# Interface swaps in a minibinder against a PIN domain-containing protein

Target, a PIN domain-containing protein from Betaproteobacteria: MISILLDTSYLITLADPGRAHHETAKRYLREALAQGCPLYLSAVVASEFQVGQPVSDLPLRNFHVLPFNIDHAMTSGNFMRVLSRDTGDDRVAVKDDVKLLAQMVCESITHILTEDSNTLVKYLGRLRDQGQASAQAIVLAEGFDAAWFNGGQKHLLDE

Starting minibinder: DEELLKKLAIEFQVVMFPMFSPSANYRGVLPEIEALIERIEAHPEVAGRPEMKEKLARLRRKQAELKEKVRRQEAEAARQ

Predicted complex (target, then binder):
Amino acid sequence: MISILLDTSYLITLADPGRAHHETAKRYLREALAQGCPLYLSAVVASEFQVGQPVSDLPLRNFHVLPFNIDHAMTSGNFMRVLSRDTGDDRVAVKDDVKLLAQMVCESITHILTEDSNTLVKYLGRLRDQGQASAQAIVLAEGFDAAWFNGGQKHLLDE
Amino acid sequence: DEELLKKLAIEFQVVMFPMFSPSANYRGVLPEIEALIERIEAHPEVAGRPEMKEKLARLRRKQAELKEKVRRQEAEAARQ
């Protein structure tokens, strides 16, 4: 069974019927609830979401609310030290993405749901290549794939 | 009927997820709320349960809220 961190872009997409991937976001929520997958709301995501909408309006009973603690902060800083930010990536966005990746590693969260976060997916991949993370990103722009819920790996043959 | 209750509870959580965008297509969401209300009411053994009566009341309240949001969006568009 997978555990899922909810990225800000996923929550915005789920909350907006006008967004292109809204139906896919709903399908992932439906399947995660049906499977009993733990859903995590990070304080980092909550602070971003609060800028536009009250976090208290979210169905918080469905989520494990995850504070950003000192272990998360130290791991995030270590990740920033070993990653090189590509020219053209927004510095603030990369820092916030890496905080979420640090939380996933510290808390052993296996997956993150995101709409189309090129930087999140890219930097997660680099951490995986370095042996620093094993988590995976579920990207709404790629469509719904029920295979994510069958044992937690989309590709079981990595050899 | 426990399977049906579980499926309806999941659909309730999906359909009732808050909508936060002023540009949201509230008109497109109304059929989903109405369909869930109809699905629950088609099963009297489920609809009569206290927890389902409460969910129905919340769905009808949300329906009324969305209808008002649609009315406001259309009134604003007509002024432009």

Every structure below, and every gain, loss or lack of change, was computed rather than measured.

## Helix 1 and the adjoining loop

The first design, p.Lys6Arg + p.Met19Pro, ranked higher than the starting binder. In binder helix 1, Lys6 had only grazed target Ala34, whereas arginine lay against it and hydrogen-bonded to its backbone. In the loop, binder position 19 traded contact with target Pro17 for a backbone hydrogen bond to target Gln53. Binder Ser21 also bonded to Gln53 in place of binder Phe20, which now reached target Ile12. Proline may have stiffened a useful loop shape, although neither swap was tested alone. Both entered the baseline, the running best on which subsequent designs were built.

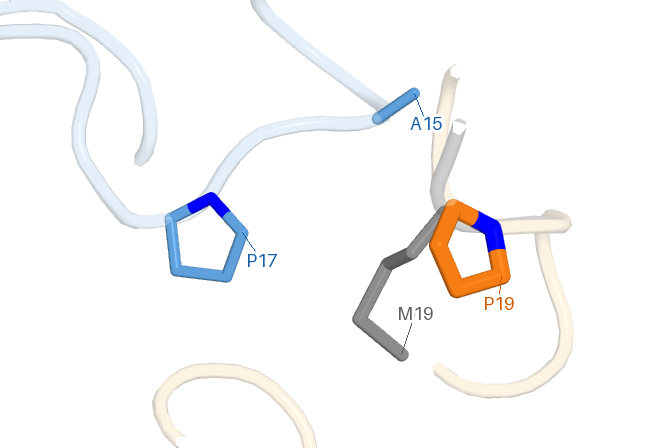
The p.Met19Pro swap near target Ala15 and Pro17, with the old side chain gray, the new one orange and target residues blue. These views use one predicted model apiece and draw its polar contacts as dashes; the description keeps to bonds found in a majority of the models.

The pair p.Arg6Phe + p.Val14Asp was predicted to be very damaging. No reliable binding geometry emerged, leaving only the former contacts as a guide. Phenylalanine could not supply the side-chain hydrogen bond to target Ala34, and aspartate put a charge where binder Val14 had nestled against target Lys26, Leu29 and Arg30. Despite its basic residues, that patch may prefer a nonpolar partner.

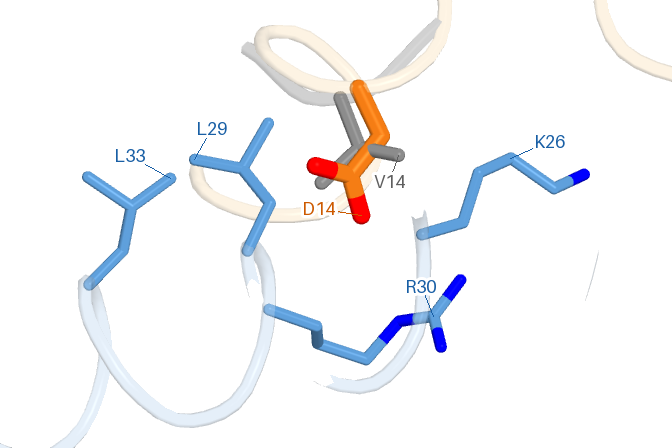
The p.Val14Asp swap overlaid on the baseline pose, with target Lys26, Leu29, Arg30 and Leu33.

Design p.Arg6Leu + p.Glu11Leu ranked far below the baseline and could not be placed on the target with confidence. Leucine could reproduce neither the hydrogen bond from binder Arg6 to target Ala34 nor the salt bridge from binder Glu11 to target Arg30. Either loss might have loosened helix 1.

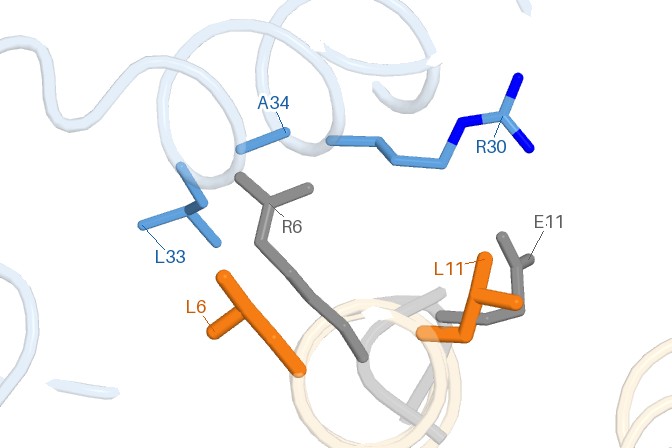
The p.Arg6Leu + p.Glu11Leu swaps beside target Arg30, Leu33 and Ala34.

## The loop and its flanking helices

Combining p.Phe17Asn + p.Gly28Trp was expected to hurt severely, and the bound arrangement was uncertain. Binder Phe17, in the loop, had occupied a hydrophobic pocket formed by target Leu11, Leu14, Ala15, Leu58 and Pro59, probably a poor setting for the smaller, polar asparagine. In helix 2, tryptophan added bulk where binder Gly28 had just brushed target Pro17.

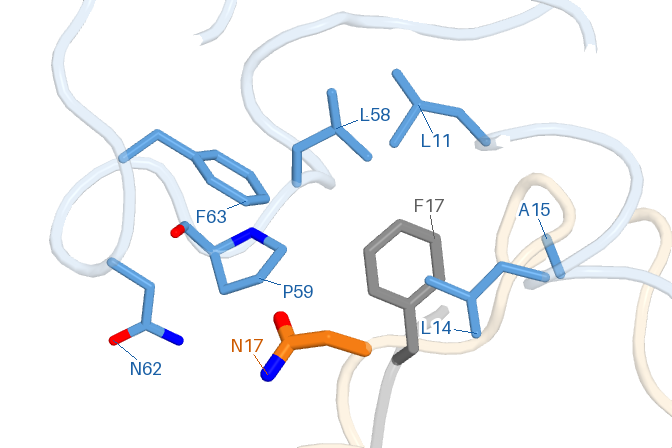
The p.Phe17Asn swap superimposed on the baseline pose, among target Leu11, Leu14, Ala15, Leu58 and Pro59.

On its own, p.Phe17Ile was predicted to destabilize the complex greatly. Isoleucine still met target Leu14, Ala15 and Pro59 but fell short of Leu11 and Leu58, and binder Pro18 also lost target Leu58. Hydrophobicity alone thus seemed insufficient in a pocket that apparently needed the reach and breadth of the aromatic ring.

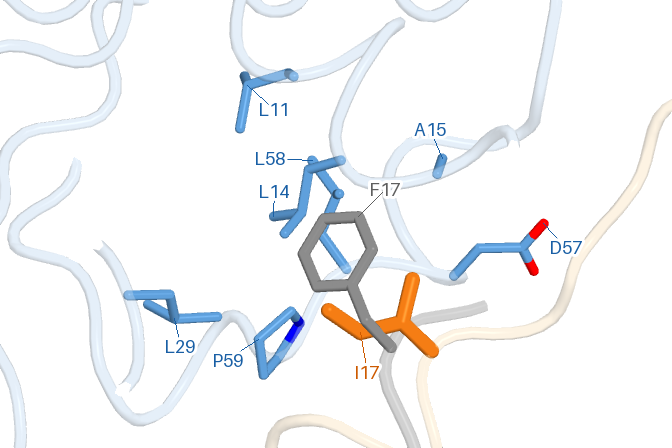
The p.Phe17Ile swap with target Leu11, Leu14, Ala15, Leu58 and Pro59.

With p.Phe17Val + p.Ser21Asp, the design ranked much lower. Valine missed the same target leucines as isoleucine had, consistent with an underfilled pocket. Further along the loop, binder Ser21 had rested on target Gln53 and made a backbone hydrogen bond to it, whereas aspartate found no lasting partner. Its share of the decline could not be separated from that of valine.

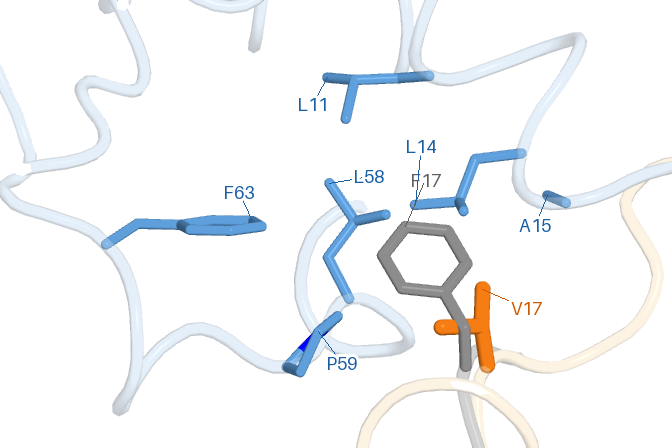
The p.Phe17Val swap amid target Leu11, Leu14, Ala15, Leu58, Pro59 and Phe63.

The swaps p.Glu11Leu + p.Ser21Ala were predicted to be highly damaging. Leucine gave up the helix 1 salt bridge and scarcely reached target Arg30, while alanine kept only a glancing contact with target Gln53. Binder Glu32 also lost its hydrogen bond to target His22, suggesting that the disturbance extended to helix 2.

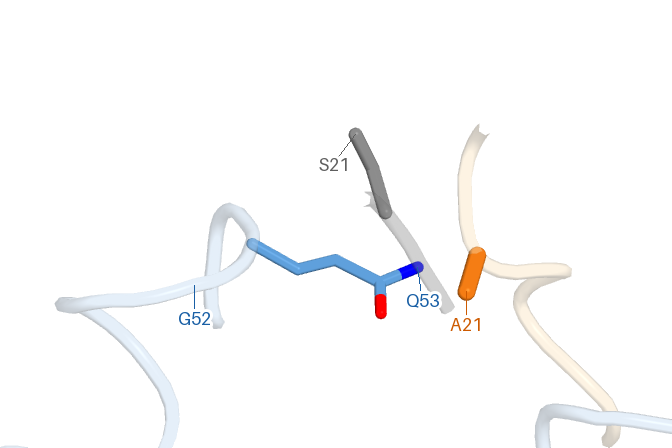
The p.Ser21Ala swap next to target Gly52 and Gln53.

## The faces of helices 1 and 2

The single swap p.Glu32Trp was expected to hurt substantially. In helix 2, binder Glu32 had hydrogen-bonded to target His22 and formed a salt bridge with target Lys26, although it lay near the like charge of target Glu23. The tryptophan design gave no dependable placement, so lost polar bonds and excessive bulk both remained possible causes.

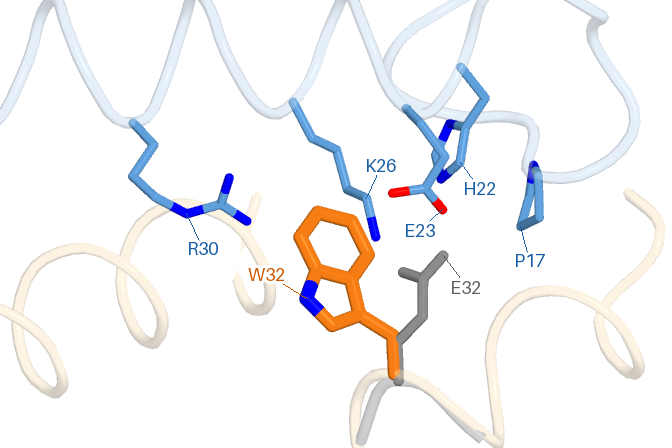
The p.Glu32Trp swap laid onto the baseline pose, near target His22, Glu23 and Lys26.

Design p.Glu11Ser + p.Gly28Met ranked far lower, with its position on the target unresolved. Serine, short and neutral, could not replace the salt bridge to target Arg30, and methionine may have crowded helix 2 near target Pro17. Each removal of binder Glu11 had now fared badly, though always alongside another swap.

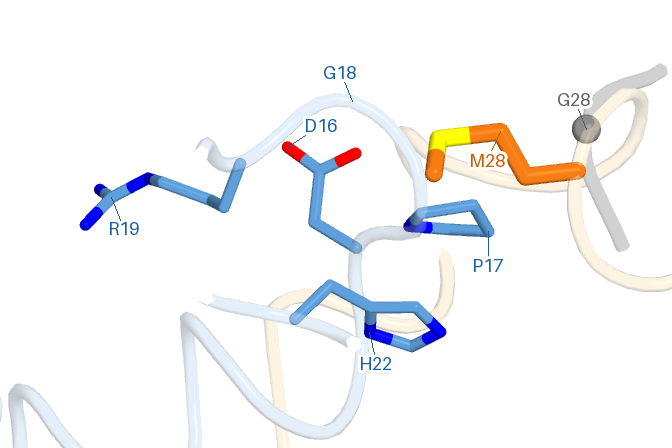
The p.Gly28Met swap mapped onto the baseline pose, beside target Asp16, Pro17, Gly18, Arg19 and His22.

Together, p.Ile10Met + p.Glu32His were predicted to destabilize the complex markedly. The new contacts could not be modelled reliably. Binder Ile10 had sat against target Arg30, Leu33 and Ala34, a surface that flexible methionine might fit less snugly. Histidine, being mostly neutral, would have forfeited the charge pairing with target Lys26.

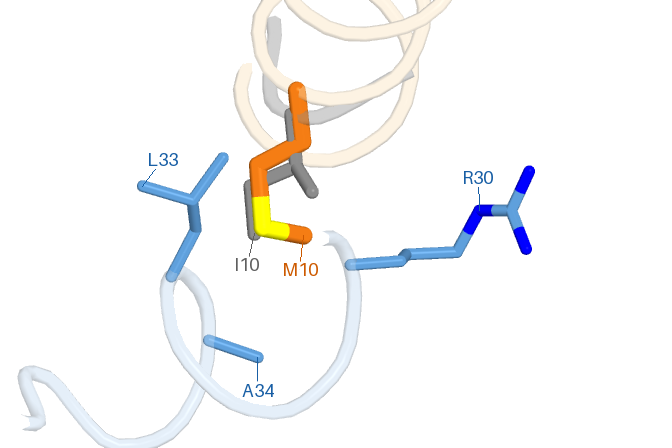
The p.Ile10Met swap facing target Arg30, Leu33 and Ala34.

## Around target Gln53 and Asn62

The loop swap p.Ser21Val was predicted to be advantageous and joined the baseline. Like serine, valine leaned on target Gln53 and made a backbone hydrogen bond to it, so the contacts did not explain the gain. The hydroxyl appeared dispensable, and a branched side chain may have steadied the local backbone.

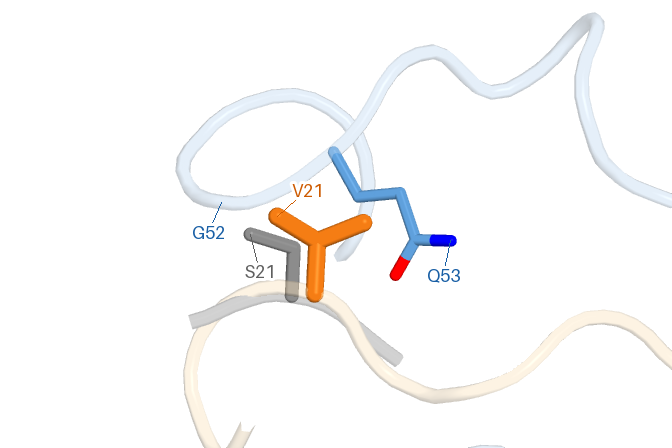
The p.Ser21Val swap alongside target Gly52 and Gln53.

In helix 1, p.Gln13Glu ranked far below this new baseline. Glutamate retained the contact with target Leu33 and the hydrogen bond to target Asn62, and even added a salt bridge to target Arg61. Elsewhere, binder Asn25 lost a hydrogen bond to target Asp16, and binder Glu32 lost its packing against target Lys26. The cost of partly burying a charge may have outweighed the new ion pair.

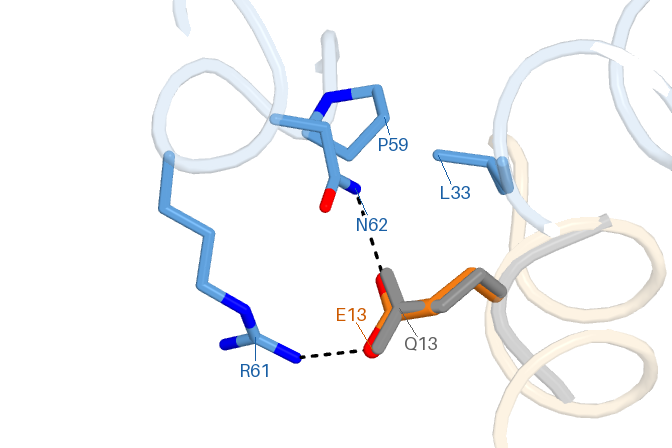
The p.Gln13Glu swap with target Leu33, Pro59, Arg61 and Asn62.

## The loop and helix 2

The combination p.Phe20Tyr + p.Glu32Tyr was expected to help, and both swaps were carried forward. In the loop, binder Tyr20 preserved the contacts of phenylalanine with target Ile12, Ala15 and Phe49, including the main-chain hydrogen bond to Ala15. Binder Tyr32 lay across target His22, Glu23 and Lys26, exchanging the earlier polar bonds for a hydrogen bond to Glu23. Relief of charge repulsion could not be the whole explanation, since neutral tryptophan had fared poorly there. The size and hydroxyl of tyrosine may have mattered, but neither swap could be credited individually.

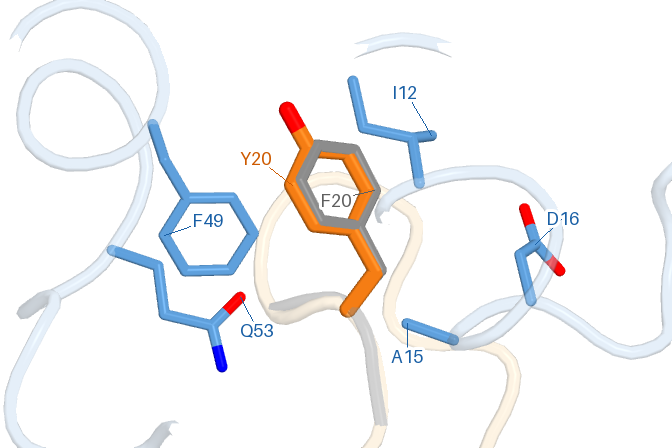
The p.Phe20Tyr swap among target Ile12, Ala15, Asp16, Phe49 and Gln53.

Against that baseline, p.Pro19Leu + p.Tyr32Ala was predicted to be severely damaging. Leucine lost the backbone hydrogen bond to target Gln53, and alanine reduced the broad tyrosine contact to a faint touch on target Lys26. The loop also seemed to resettle, as binder Pro18 left target Asp57 and Leu58 for Ala15, and binder Tyr20 parted from target Ile12.

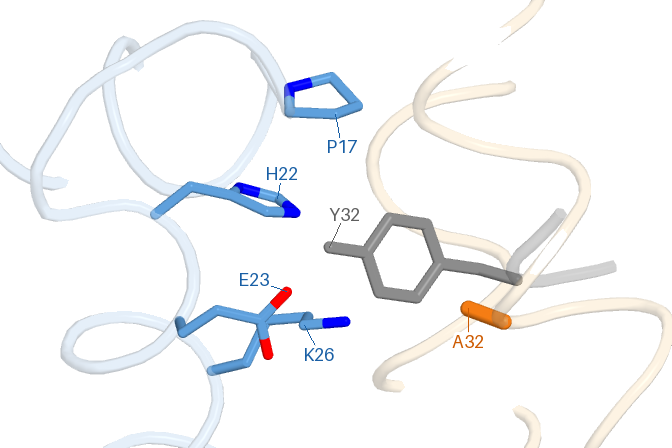
The p.Tyr32Ala swap opposite target Pro17, His22, Glu23 and Lys26.

Design p.Phe17Ile + p.Asn25Gly ranked much lower, and the binder shifted on the target. Isoleucine again failed to reach target Leu58, while glycine left little of the contact between binder loop position 25 and target Pro17. Binder Gln13 lost target Leu33, and binder Pro19 lost its bond to target Gln53. Given its earlier effect alone, isoleucine could have accounted for much of the decline.

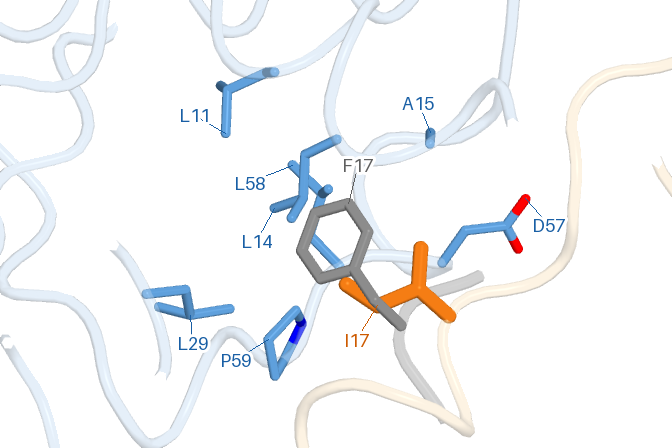
The p.Phe17Ile swap near target Leu11, Leu14, Ala15, Leu58 and Pro59.

Introducing p.Tyr20Lys + p.Tyr32Glu was predicted to destabilize the complex strongly. Lysine abandoned the nonpolar patch of target Ile12, Ala15 and Phe49, presumably ill suited to its charge, and merely skimmed target Asp57. Binder Pro18 and Pro19 lost contacts as well. The restored glutamate recovered its salt bridge to target Lys26, along with its proximity to negatively charged target Glu23.

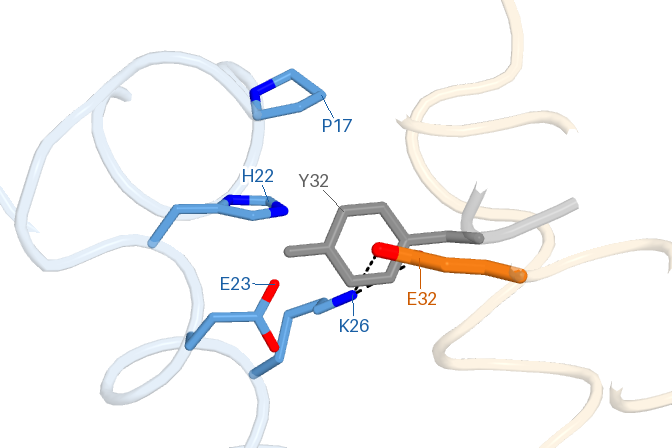
The p.Tyr32Glu swap beside target Pro17, His22, Glu23 and Lys26.

The swap p.Asn25Arg was predicted to be tolerated, ranking about level with the baseline, and was not retained. Arginine extended the contact from target Pro17 to Asp16 and Gly18, forming a salt bridge with Asp16. Ordering and desolvating the long side chain may have offset these additions.

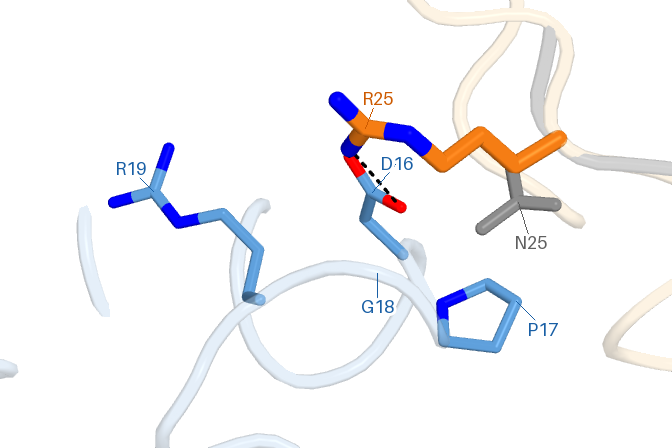
The p.Asn25Arg swap with target Asp16, Pro17, Gly18 and Arg19.

## The whole interface

The best design overall carried p.Lys6Arg + p.Met19Pro + p.Phe20Tyr + p.Ser21Val + p.Glu32Tyr. It ranked far higher than the start, and its interface was predicted with confidence.

Final minibinder: DEELLRKLAIEFQVVMFPPYVPSANYRGVLPYIEALIERIEAHPEVAGRPEMKEKLARLRRKQAELKEKVRRQEAEAARQ

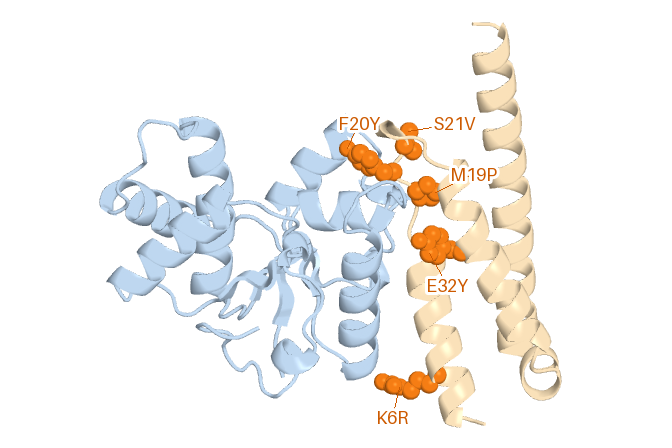
The final complex, with the target pale blue, the binder pale orange and side chains that differ from the start as orange spheres.

The predictions favored a binder loop with aromatic anchors: Phe17 in the pocket around target Leu14 and Leu58, and a ring at position 20 against target Ile12, Ala15 and Phe49. Beside them, they favored binder Pro19 and Val21, whose backbones bonded to target Gln53. On helix 1, the preferred pattern was nonpolar Ile10 and Val14, with Arg6 bonding to target Ala34, Glu11 pairing with target Arg30, and a neutral Gln13. On helix 2, it was Tyr32 spanning target His22, Glu23 and Lys26.

Single swaps argued most directly against isoleucine at binder position 17, glutamate at 13 and tryptophan at 32. Paired swaps also cautioned, less conclusively, against charge at 14 or 20, bulk at 28 and loss of Glu11. An extra salt bridge did not by itself improve predicted binding.